# Substitutions in a minibinder against a DUF1934 protein

The target, a DUF1934 domain-containing protein from Bacillota: MRDIMLKIKGMTVTHRDEQDQHEDVVEFITEGKLYKRGKTTYVTYLESELSGLEGCRTSLAICENKVKMKRSGKPLGTSTMIEFEKGKRFEGYYDTPFGAVGMEVLTNSITDYLPDVNGKGRLSIDYDVSFRGLAESRNKLDIEIM

The starting design, a 64-residue minibinder: GPELKDSFFDDLVDALAEFEVLKARGLVSQYSEEEQERLERVADDMRKIYPEAFEAKLKKHAAQ

The site is a largely hydrophobic surface built from target strand residues M69, I82, Y94, V101, Y127, V129 and F131. Target loops add F98, R132 and L134, and target D24 and R71 place charges nearby. The binder lays its first helix along this surface through F8, L12 and A15, while its second helix runs past target R132 and F98.

All structures and outcomes here come from computed predictions, and none from measurement.

## D45G

With D45G, predicted binding is weaker than for the starting design. Binder D45, in the second helix, rests against target F98. In the variant the binder adopts a different pose, with G45 only grazing target L134 and A135. Glycine removes the side chain and favors helices poorly, either of which could unsettle this design. The start remains the running best.

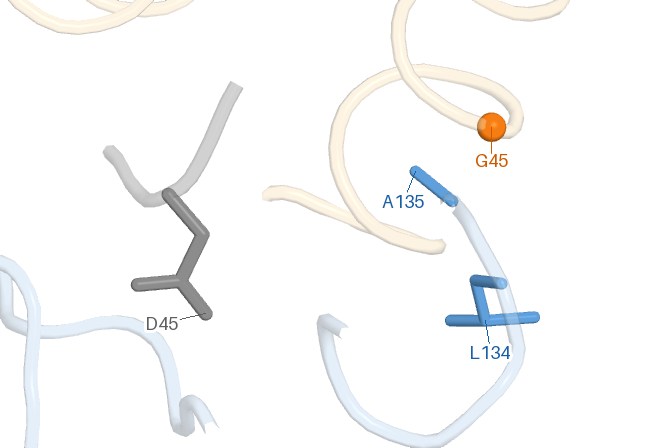
D45G near target L134 and A135, with the old binder laid onto the new pose, the old side chain gray, the new residue orange and target residues blue. In every panel, a dashed line is a polar contact in that particular model; the text follows the consensus of the predictions, so the two can differ.

## M46R

M46R is predicted to be severely damaging. Binder M46 lies against the ring of target F98, and with arginine there the binder cannot be placed reliably. The likely cause is a charged group forced into nonpolar packing, where it gives up water without gaining a partner. Methionine stays.

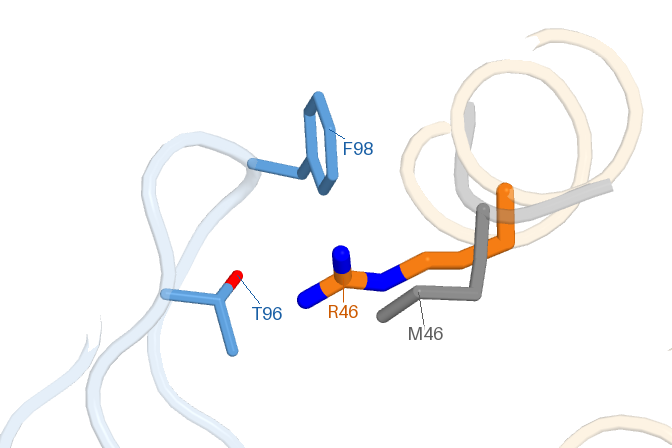
M46R laid onto the earlier design's pose, with target T96 and F98.

## D11S

D11S is expected to enhance affinity. In the binder's first helix, both aspartate and serine contact target F131 and hydrogen bond to target S137, so the contacts alone do not explain the gain. Serine may do the same job without the cost of partly burying a charge beside an aromatic ring. Although binder E35 loses its packing against target R132, this variant becomes the running best.

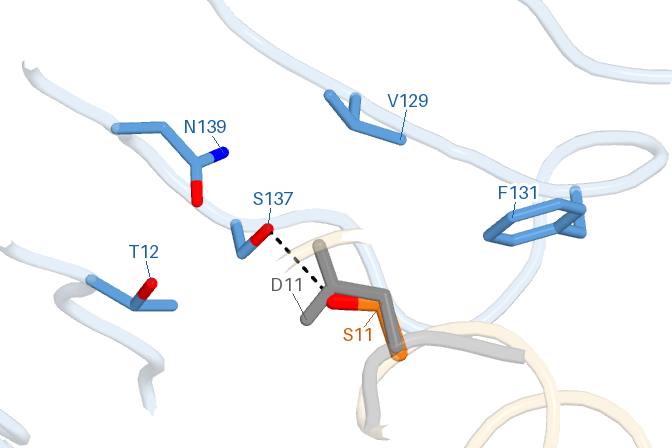
D11S among target T12, V129, F131, S137 and N139.

## D6K/K60Y

Predicted binding is much weaker with D6K/K60Y. Binder D6, in the loop before the first helix, forms a salt bridge with target R71, touches target L53 and shares a backbone hydrogen bond with target S51. K6 merely brushes that serine, while binder Y60 brings the third helix into contact with target D17.

The pose shifts, parting binder F8 from target Y127 and breaking the bond from binder S11 to target S137. Repulsion between the new lysine and target R71 is plausible, but the two substitutions are not tested separately. Neither is kept.

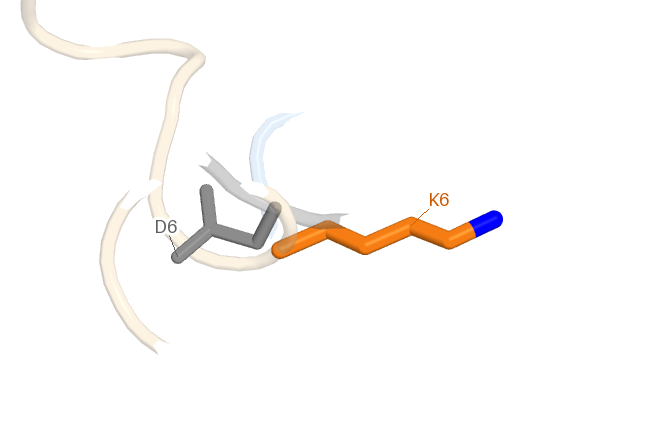
D6K, with the old binder laid onto the new pose.

## E35Q

E35Q is predicted to destabilize the complex greatly. Binder E35, in the second helix, makes a salt bridge with target R132. Glutamine has nearly the same shape but no charge, and the variant has no dependable pose. Losing the charge pair with nothing to compensate is a reasonable inference, and E35 is retained.

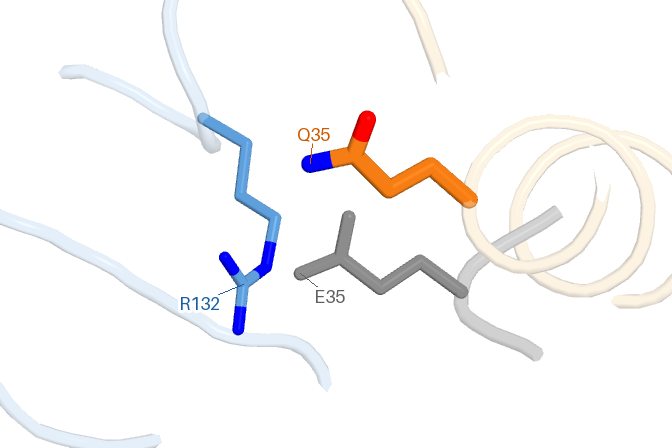
E35Q beside target R132.

## D6N/E18R

D6N/E18R is predicted to be neutral. Binder N6 gives up the aspartate's contacts, including the bridge to target R71, and only skims target S51 and Y94. Binder R18 still leans on target L134 but lacks the glutamate's hydrogen bond to the backbone of target A135.

Elsewhere, binder F8 loses target I82 and M103, binder E35 regains packing against target R132, and binder D10 no longer sits near the like charge of target D24. These changes may cancel out. The running best still carries D11S alone.

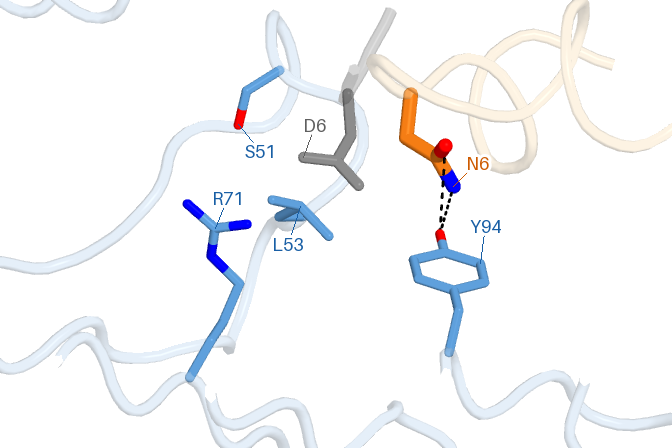
D6N with target S51, L53, R71 and Y94.

## F8W/I49Y

F8W/I49Y is predicted to be advantageous. Binder F8 sits among target I82, Y94, M103, Y127 and V129. The larger tryptophan trades target V129 for M69 and adds a hydrogen bond to target Y127, which a phenyl ring has no polar group to make. In the second helix, binder Y49 meets target F98 as isoleucine does.

The salt bridge from binder D6 and the hydrogen bond from binder S11 are lost. The contacts suggest tryptophan as the main contributor, though this variant does not isolate it. Both substitutions join the running best.

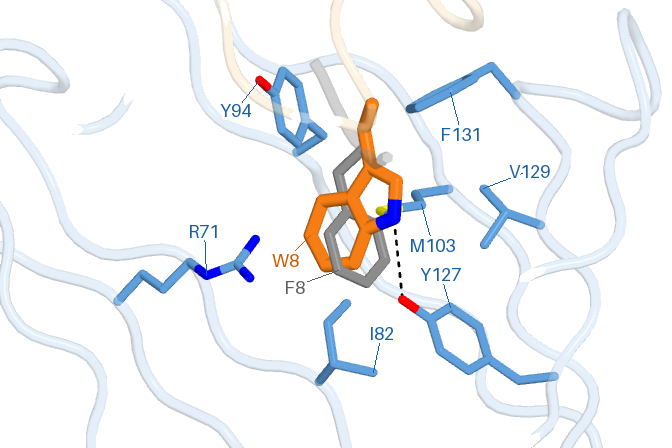
F8W among target R71, I82, Y94, M103, Y127, V129 and F131.

## D10K

Predicted binding is stronger with D10K. Binder D10 has no consistent target contact in the running best, and in the starting design it lies near the acidic target D24. Lysine reverses the charge and reaches from the first helix to form a salt bridge with that residue. This pairing probably accounts for the gain, and D10K is carried forward.

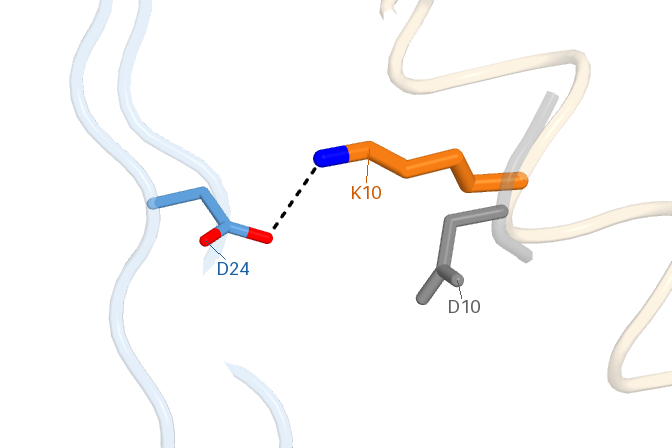
D10K and target D24.

## A15F

A15F is expected to reduce affinity sharply. Binder A15 fits against target F131 and L134. Phenylalanine also reaches target V101 and R132, but its neighbors lose ground: binder E18 drops its hydrogen bond to target A135, binder F19 leaves target L134, and binder V42 leaves target V101. The ring seems to act as a wedge in a space suited to a methyl group. Alanine stays.

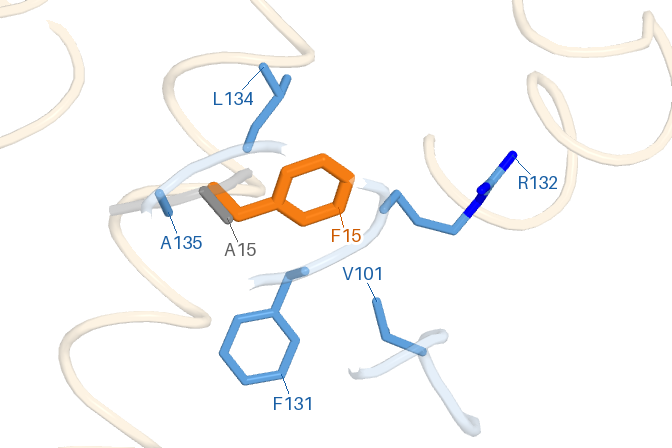
A15F with target V101, F131, R132, L134 and A135.

## M46L

M46L is predicted to be tolerated, without a clear gain. Leucine rests against target F98 just as methionine does. Set beside the arginine result, this suggests that binder position 46 depends more on nonpolar character than on exact shape. The running best is unchanged.

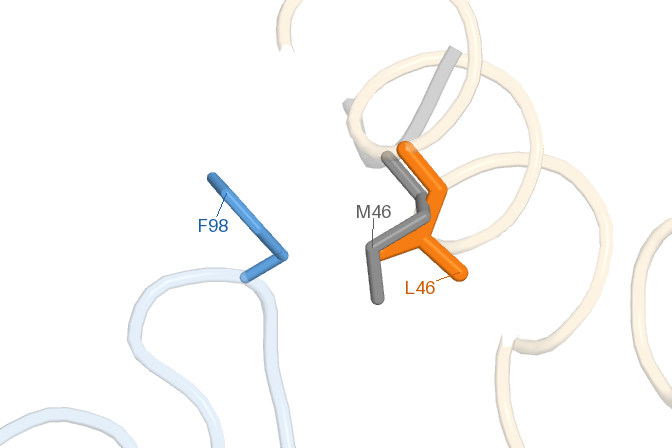
M46L next to target F98.

## F19W/Y31W

F19W/Y31W is predicted to be deleterious. Binder W19 keeps the contact with target L134. At binder loop position 31, tryptophan preserves the hydrogen bond to the backbone of target R132, but its packing moves from that residue to target L134.

Farther away, binder K10 loses its bridge to target D24, and binder K5 and S11 lose touch with target G52 and F131, respectively. Extra bulk at one end of the first helix may disturb the seating of the other. The pair is set aside.

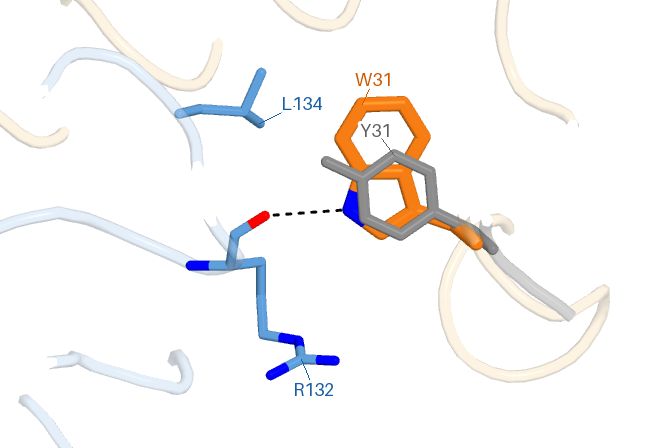
Y31W with target R132 and L134.

## D45E/Y49Q

Predicted binding is about the same with D45E/Y49Q. Both new side chains still touch target F98. Binder Y50 loses that ring, while binder E35 and V42 gain packing against target R132 and G99, respectively. An aromatic residue at binder position 49 thus appears dispensable in this combination. Neither substitution is adopted.

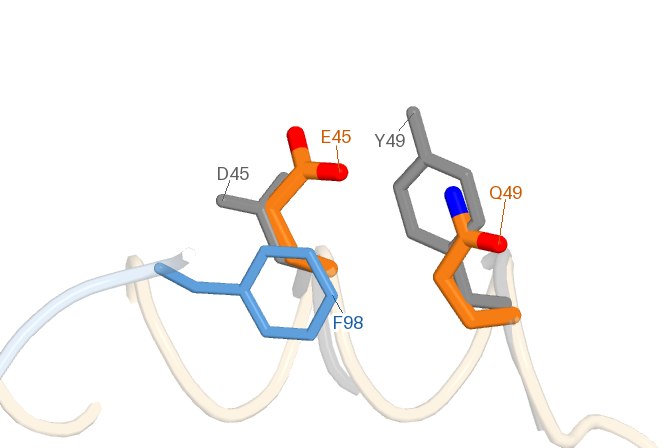
D45E/Y49Q around target F98.

## F9L/E35M

F9L/E35M is expected to leave affinity essentially unchanged. Leucine takes over binder F9's contact with target Y94, and binder M35 replaces the salt bridge to target R132 with packing. Binder K5 and D6 gain hydrogen bonds to the backbone of target E49 and S51, while binder Y50 leaves target F98.

A charge at binder position 35 is therefore not always required. Methionine may lie along the arginine's aliphatic stem better than glutamine can, or F9L may compensate. The running best stands.

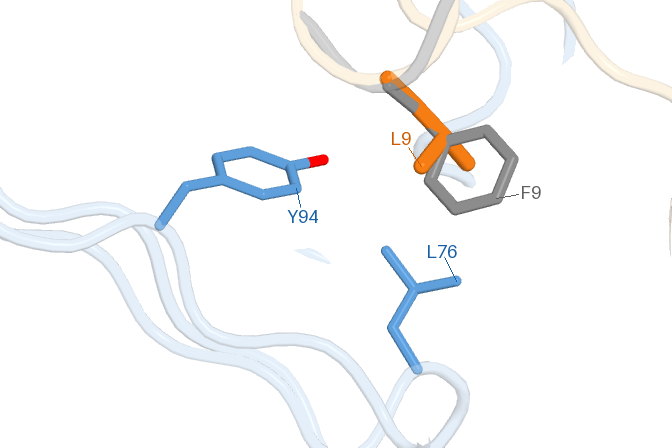
F9L with target L76 and Y94.

## L12S/D45M

L12S/D45M is predicted to be highly damaging. Binder L12 normally nestles among target Y94, V101 and F131, and binder D45 touches target F98. The variant yields no trustworthy pose. Since other variants accept changes at position 45, a small polar serine in the hydrophobic center is the likelier cause, though it is not tested alone. Both are discarded.

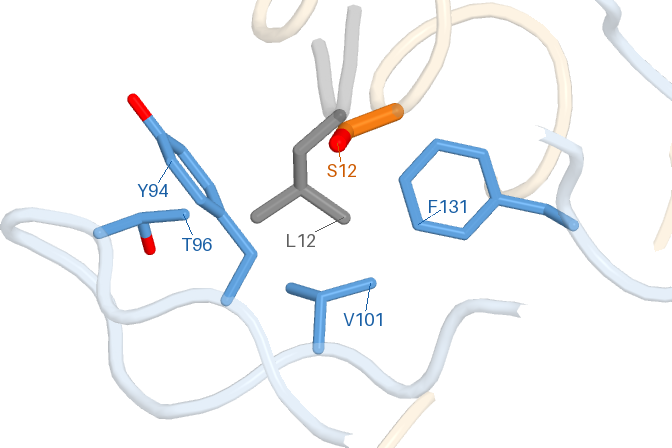
L12S with target Y94, T96, V101 and F131.

## K10I/L39S

With K10I/L39S, predicted binding is far weaker. Binder I10 cannot bridge to target D24 and finds no lasting contact. In the second helix, binder S39 hydrogen bonds to target R132 in place of leucine's packing, and binder F9 also loses target Y94. The new bond apparently cannot repay the lost charge pair and nonpolar surface, though each substitution's share is unknown. K10 and L39 remain.

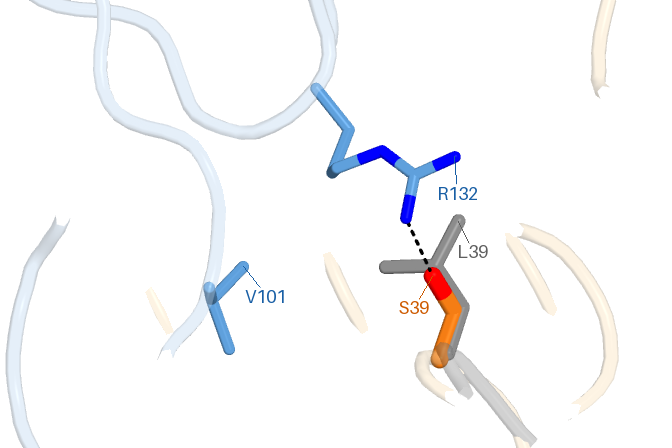
L39S near target V101 and R132.

## D45G/Y49A

D45G/Y49A is predicted to be neutral. Binder G45 makes only glancing contact with target F98, while binder A49 still reaches it. Binder Y50 loses that ring, and binder V42 gains target G99.

The penalty seen for D45G in the starting design does not recur. The revised first helix may now hold the pose, or alanine's preference for helices may offset the glycine. The pair is not carried forward.

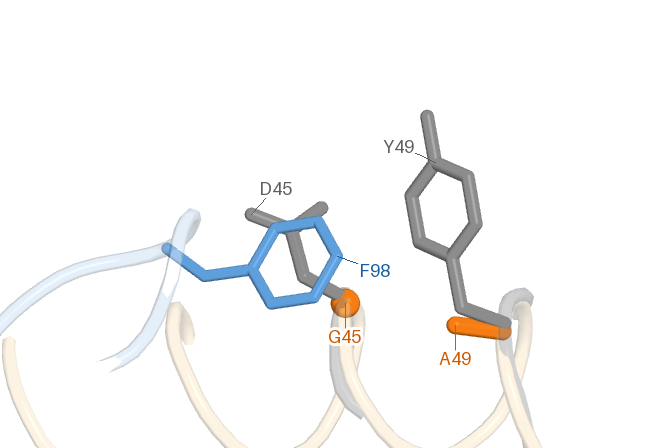
D45G/Y49A beside target F98.

## W8I/E18I

W8I/E18I is predicted to destabilize the complex severely. Binder W8 contacts target M69, R71, I82, Y94, M103 and Y127, whereas the short, branched isoleucine reaches only target Y94 and F131. Binder I18 touches target A135 but loses the hydrogen bond to its backbone and the contact with target L134. Binder F9 also leaves target Y94.

The vacated tryptophan pocket probably matters most, since D6N/E18R loses the same bond at position 18 without a net penalty. Neither substitution is kept.

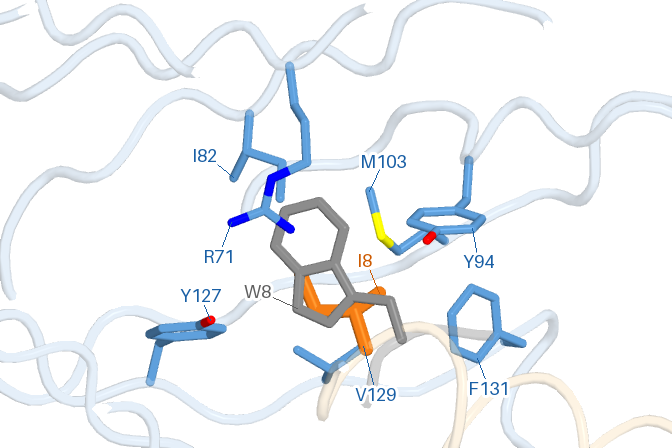
W8I among target R71, I82, Y94, M103, Y127, V129 and F131.

## F8W/D10K/D11S/I49Y together

The best design overall: GPELKDSWFKSLVDALAEFEVLKARGLVSQYSEEEQERLERVADDMRKYYPEAFEAKLKKHAAQ

It carries F8W/D10K/D11S/I49Y. Its predicted binding is much stronger than that of the start, and its interface is modelled with confidence.

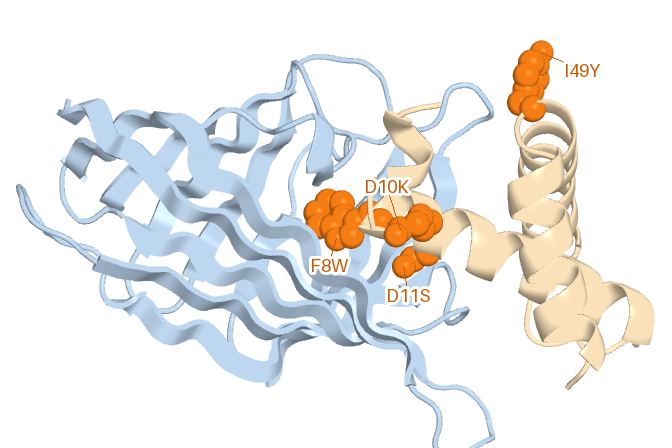
The whole final complex, with the target pale blue, the binder pale orange and side chains that differ from the start as orange spheres.

## What this target wants from a binder

The predictions favor a first helix whose side chains match the hydrophobic surface in size. That means tryptophan at binder position 8, bonded to target Y127, leucine at 12 against target Y94, V101 and F131, and a small residue at 15. Alongside these, they favor a neutral serine at 11 and a lysine at 10 facing target D24.

On the second helix, they favor methionine or leucine at binder position 46 against target F98. Around target R132, they favor binder L39 with glutamate at 35, although methionine is accepted there alongside F9L. Binder positions 45 and 49 are more permissive in the improved design.

The predictions disfavor a bulky ring at binder position 15, arginine at 46 and glutamine at 35. Paired substitutions also argue, less directly, against shrinking 8, placing serine at 12 or 39, enlarging 19 and 31 together, and combining lysine at 6 with tyrosine at 60.